The binder covers a mostly helical surface, nonpolar with basic residues along its edge, on an ArnR1-like winged helix-turn-helix domain-containing protein from unclassified Nitrososphaerota. All structures and outcomes here are computed predictions; none comes from an assay.

Target, possibly one domain of the full protein: MQAGKLDIVAAILQSCSSPAGSSKKELRSKTNIGIKQLNELLKMMEAKNLISKSAPDSGRDRITLKITERGIKFLVMYDAVKMKYLTASSST

Starting 74-residue minibinder: SLPGETEEERAERLEIIMLDILEEPEYDKYIVRGIEYSRRKGVSFADLLDKFDEYKNEYGGTFKEFVELLEALD

Folding the sequences together gives this model.
Amino acid sequence: MQAGKLDIVAAILQSCSSPAGSSKKELRSKTNIGIKQLNELLKMMEAKNLISKSAPDSGRDRITLKITERGIKFLVMYDAVKMKYLTASSST
Amino acid sequence: SLPGETEEERAERLEIIMLDILEEPEYDKYIVRGIEYSRRKGVSFADLLDKFDEYKNEYGGTFKEFVELLEALD
């Protein structure tokens, strides 16, 4: 049983919800997907305004990715649906 | 859930429904309202999405329109 596309999107959003946001390197480590797949998902998520890019604040040149209000609401929807499945599977 | 549907089939169908909702410009506003409605009525949000799927397939309406209809009948 493999995680679906939306499970990976949710994981990215959860990582990007930290106050510091997330780098692409961190997202690749956490999701364990190929760089091509990650780039495609991030492009889609940015196009739908679920995440936004932040300029580097300190001497680092890496782009930081942060969750948007629309991304937060997607997580709310995702969790509301996922709670149904977790309840069914974990009720022991 | 649909007749004869497995849990995995339902999960895939609900994923497609969530992707369709994500395409709506104001989905973030209407997700909050839909969850509030489901809580008031004592139904799961997943079951509410099943009803939205029926509504969309029969009438071609959006999630926004579906939630507005439910609230008007409330």

Each candidate is compared with the parent sequence, the best design so far. Swaps are always in the binder, and the residues they touch are the target's.

Should E12→D/E23→M go into affinity maturation? In the binder's first helix, E12 has no steady contact and E23 forms a salt bridge with K48.

Result: No; predicted binding falls sharply, with no reliable pose. Losing the bridge or shortening E12 could be responsible.

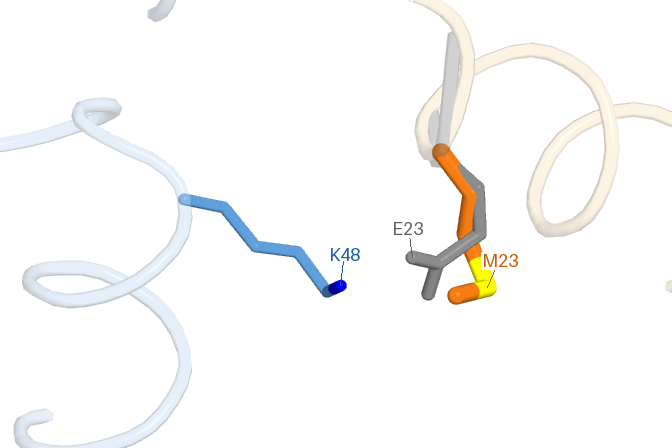
E23→M overlaid near K48, with the old side chain gray, the new one orange and target residues blue. In every panel, a dashed line is a polar contact in that particular model; a bond that most other predictions lack is treated as absent in the text.

Would F45→Q be preferred over the parent sequence? F45, in the third helix, rests on A80 and V81.

Result: No, the parent is predicted to bind far better. The candidate finds no convincing placement, probably because a polar amide covers these nonpolar residues poorly.

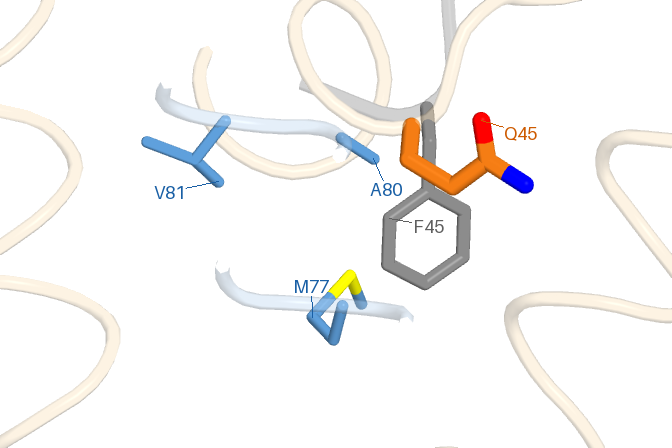
F45→Q beside target M77, A80 and V81.

Does E15→M/L22→H improve binding? In the first helix, E15 touches L6 and hydrogen-bonds to its backbone, while L22 contacts K48, L50 and F74.

Result: No, a large predicted regression, leaving the pose uncertain. Polar histidine may suit the greasy site badly, but neither swap is isolated.

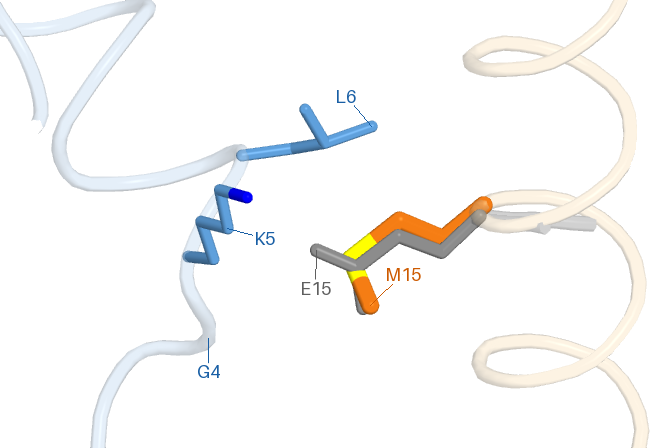
E15→M overlaid near target K5 and L6.

Does Y27→S/I35→F strengthen the binder's hold? In the second helix, Y27 lies against R70 and F74 and hydrogen-bonds to R70's backbone; I35 meets V76 and A80.

Result: No, modelled binding gets much weaker, and no dependable pose emerges. Serine may leave a gap, or phenylalanine may crowd its neighbours.

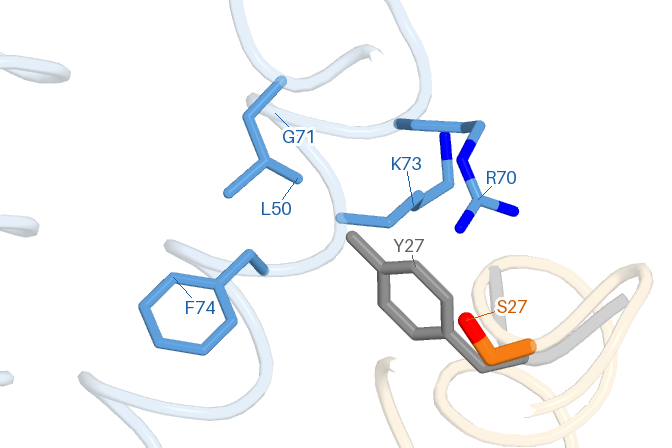
Y27→S overlaid near target R70, K73 and F74.

Is D28→Y/S44→E a weaker or stronger partner? D28, in the second helix, forms a salt bridge with R70 and touches K73; loop residue S44 grazes K84.

Result: Stronger, the prediction suggests, so this becomes the parent sequence. Y28 keeps the K73 contact and E44 settles against K84. The salt bridge disappears, as do binder P25's and Y27's hydrogen bonds to R70 and Y27's contact with F74. An acid near lysine may help offset these losses, though either swap could supply the gain.

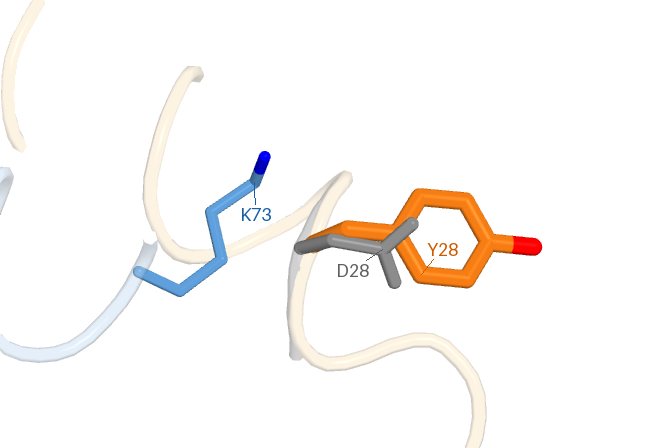
D28→Y overlaid beside target K73.

What is the binding outcome of A46→L? A46, in the third helix, only brushes V81.

Result: A large predicted reduction, without a trustworthy pose. There may be too little room for leucine.

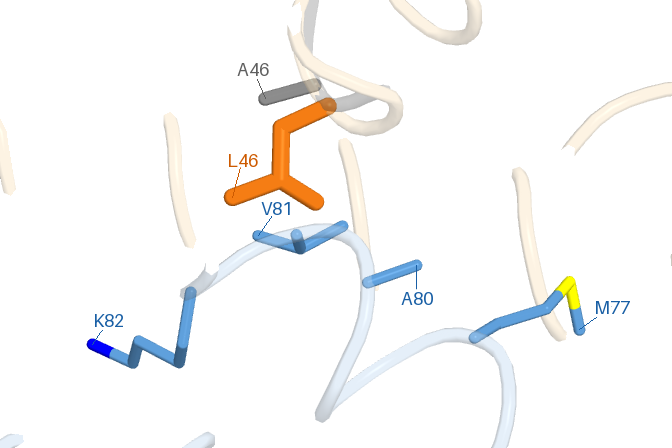
A46→L overlaid near target A80, V81 and K82.

Should L19→M go into affinity maturation? In this parent, first-helix L19 makes no lasting target contact.

Result: No; it is predicted to undermine binding badly, and no clear pose forms. The contacts do not explain why.

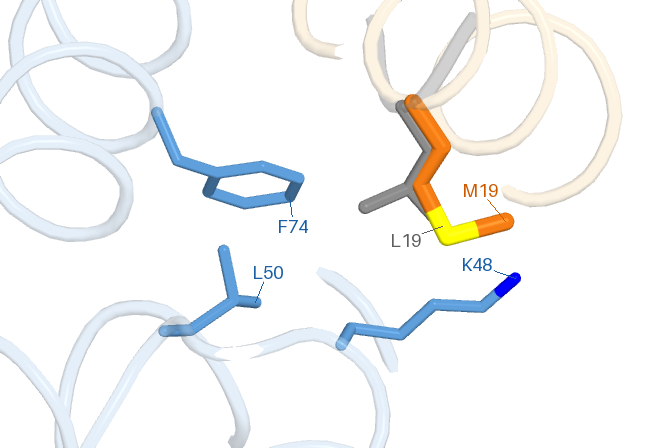
L19→M overlaid near target K48, L50 and F74.

Would L14→V/L19→H be preferred over the parent sequence? In the first helix, L14 skims V81 and L19 has no steady partner.

Result: No, the parent binds far better in the model, and the candidate's placement is unresolved. Valine and histidine favor helices less than leucine does, which might contribute.

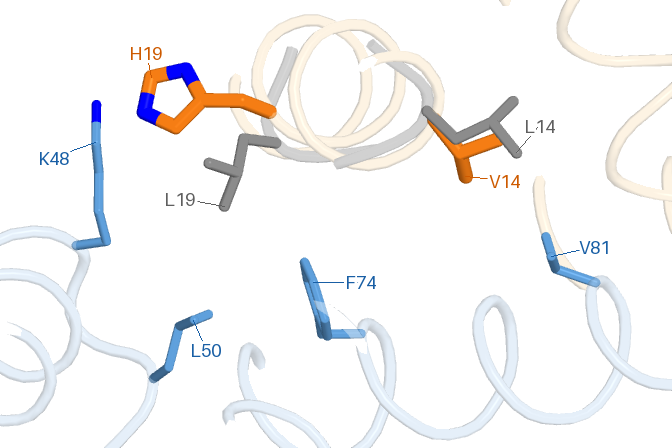
L14→V/L19→H overlaid near target K48, F74 and V81.

Does I21→T/I35→Q improve binding? First-helix I21 lightly touches M77, and I35 sits against V76 and M77.

Result: No, a steep computed regression with no reliable pose. Both swaps put polar groups beside nonpolar surface, a plausible shared cost.

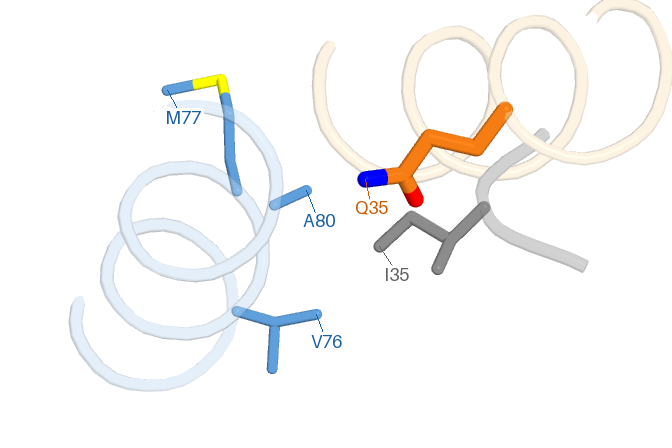
I35→Q beside target V76, M77 and A80.

Does E23→M/Y28→D strengthen the binder's hold? E23 now lacks a steady contact, and Y28 leans on K73.

Result: Yes, predicted binding strengthens, and both swaps carry forward. M23 lies against K48 and makes a backbone hydrogen bond to it. D28 touches R70 and K73 and restores the R70 salt bridge; P25's hydrogen bond and Y27's F74 contact also return. E23→M is evidently tolerable here, so its earlier failure may reflect E12→D or the different parent.

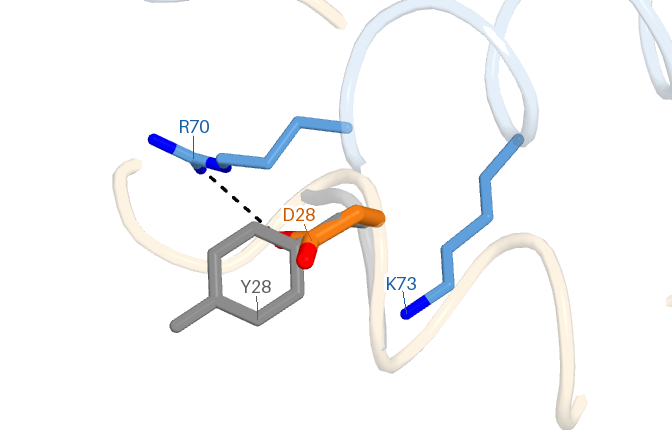
Y28→D overlaid beside target R70 and K73.

Is E15→L a weaker or stronger partner? E15 now touches L6 and forms a salt bridge with K82, but sits near the like-charged D7.

Result: Stronger, as modelled, giving a new parent sequence. The pose shifts and L15 contacts K5, L6 and F74. Binder A11 reaches L6 and M18 gains F74 and Y78, while L14 and M18 leave V81 and L19 leaves L6. Nonpolar packing and relief from repulsion probably outweigh the lost bridge. This also casts suspicion on L22→H in the earlier pairing with E15→M.

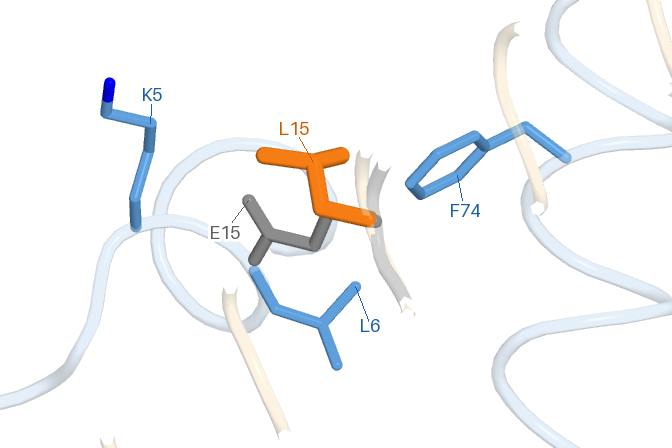
E15→L overlaid beside target K5, L6 and F74.

What is the binding outcome of I35→M/R39→N? In the second helix, I35 covers V76 and A80, and R39 rests on Y85.

Result: No meaningful predicted shift, so the parent stays. M35 keeps only V76, N39 has no steady contact, and binder F45 loses V81. These particular contacts appear dispensable.

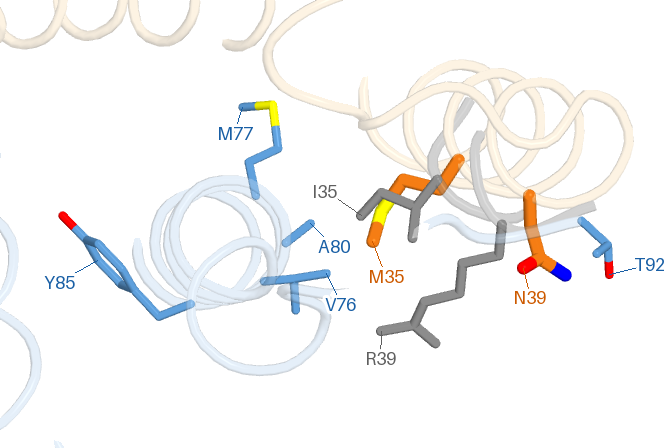
I35→M/R39→N near target V76, A80 and Y85.

Should M23→W go into affinity maturation? M23 lies against K48 and R70.

Result: Optional; predicted binding seems unaffected, and M23 is kept. Tryptophan retains both contacts and hydrogen-bonds to K48's backbone, while binder L19 loses M44. This edge apparently accepts bulk without rewarding it.

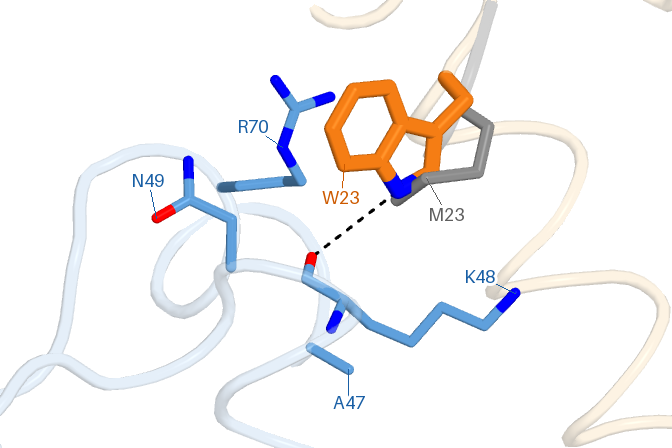
M23→W beside target K48 and R70.

Would L22→Y/F45→V be preferred over the parent sequence? L22 nestles among R70, K73, F74 and M77, with a backbone hydrogen bond to R70. F45 covers M77, A80 and V81.

Result: No, the parent is expected to bind far better; the candidate has no dependable pose. Tyrosine may overfill one site, and valine may underfill the other.

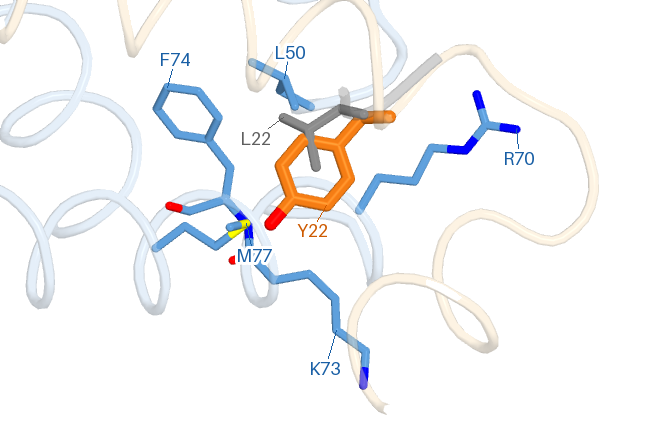
L22→Y near target R70, K73, F74 and M77.

Does I31→L improve binding? I31, in the second helix, presses on M77.

Result: No, a large predicted regression. Leucine still touches M77, but the pose moves, separating binder A11 from L6, L19 from M44 and M23 from R70. Isoleucine's branching may set how the helices seat.

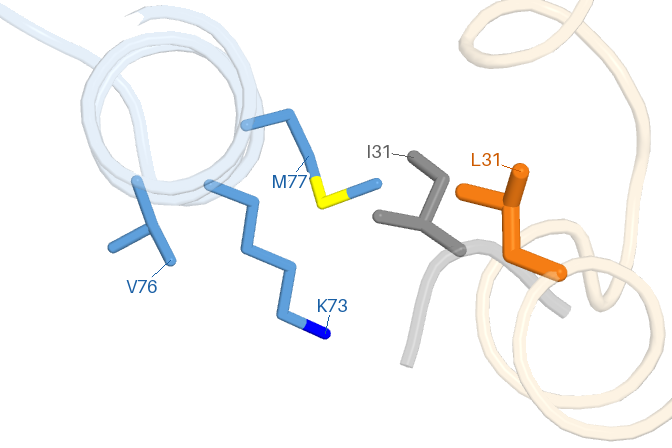
I31→L beside target K73, V76 and M77.

Does L22→F strengthen the binder's hold? L22 occupies the site lined by R70, K73, F74 and M77.

Result: No, computed binding gets far weaker, with no convincing pose. Histidine, tyrosine and phenylalanine all accompany steep losses here, suggesting that rings fit poorly, though only phenylalanine is tested alone.

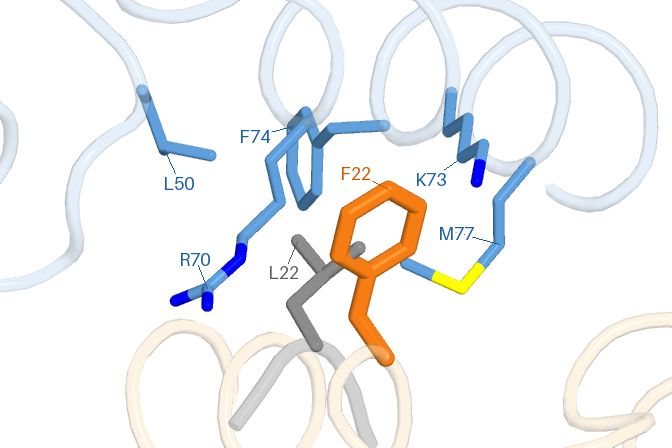
L22→F among target R70, K73, F74 and M77.

Is G42→D/E44→P a weaker or stronger partner? In the loop before the third helix, G42 grazes Y85 and E44 rests against it.

Result: Apparently neither, by prediction, and the parent stays. D42 brushes Y85 and A88, and P44 keeps the Y85 contact. An acid at position 44 therefore seems unnecessary in this setting.

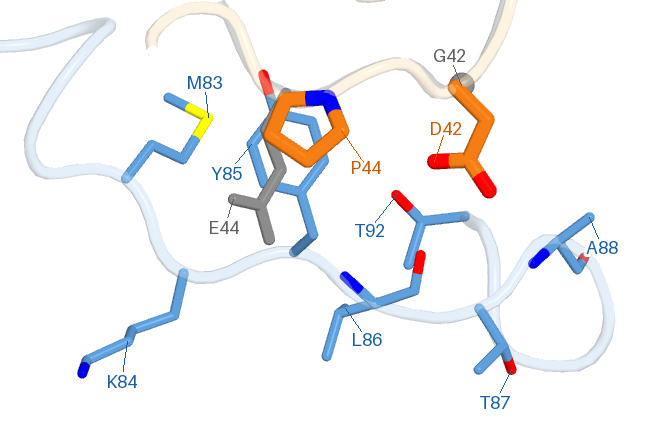
G42→D/E44→P near target K84, Y85 and A88.

What is the binding outcome of A11→E/M23→E? In the first helix, A11 touches L6, and M23 contacts K48 and R70.

Result: No meaningful predicted shift, so neither swap is kept. E11 retains L6 and forms a salt bridge with K82 but approaches D7; E23 forms one with R70. Binder L19 loses M44 and K48, and L22 loses its hydrogen bond. Gains and losses may cancel.

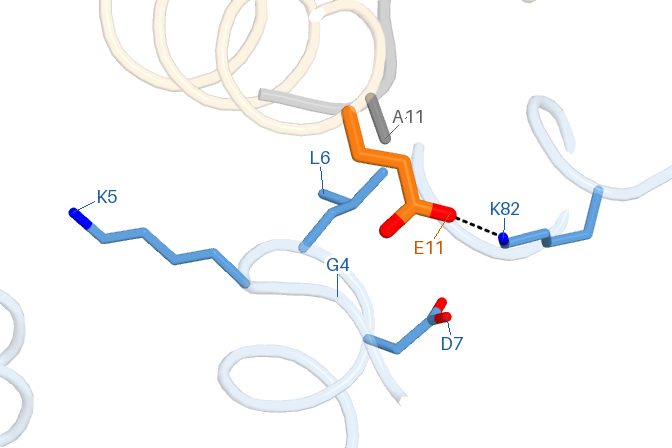
A11→E near target L6, D7 and K82.

The best design carries E15→L/E23→M/S44→E. It has a confidently modelled interface and is predicted to bind far better than the start.

Its sequence: SLPGETEEERAERLLIIMLDILMEPEYDKYIVRGIEYSRRKGVEFADLLDKFDEYKNEYGGTFKEFVELLEALD

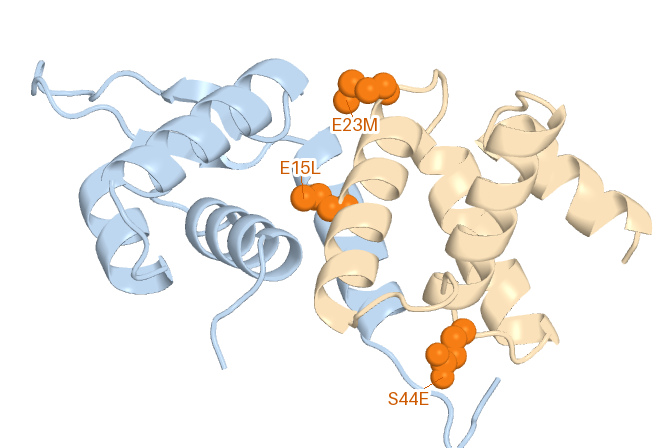
The final complex, with the target pale blue, the binder pale orange and side chains changed from the start as orange spheres.

The predictions favor closely fitted nonpolar side chains over the target's L6, F74, M77, A80 and V81. On the binder, that means leucine at 15, supported by M18 and L19, with leucine at 22, isoleucine at 31, phenylalanine at 45 and a small alanine at 46. Position 35 accepts isoleucine or methionine. The edges are more forgiving: positions 11, 23, 39, 42 and 44 tolerate varied chemistry, at least in the combinations tried, while Y27 and D28 lie along the target's basic rim at R70 and K73.

The predictions argue against rings at 22, added bulk at 46, an acid at 15 near the target's D7, and polar groups on the nonpolar patch. Even conservative swaps at 19 and 31 can be costly, and extra salt bridges alone do not ensure better predicted binding.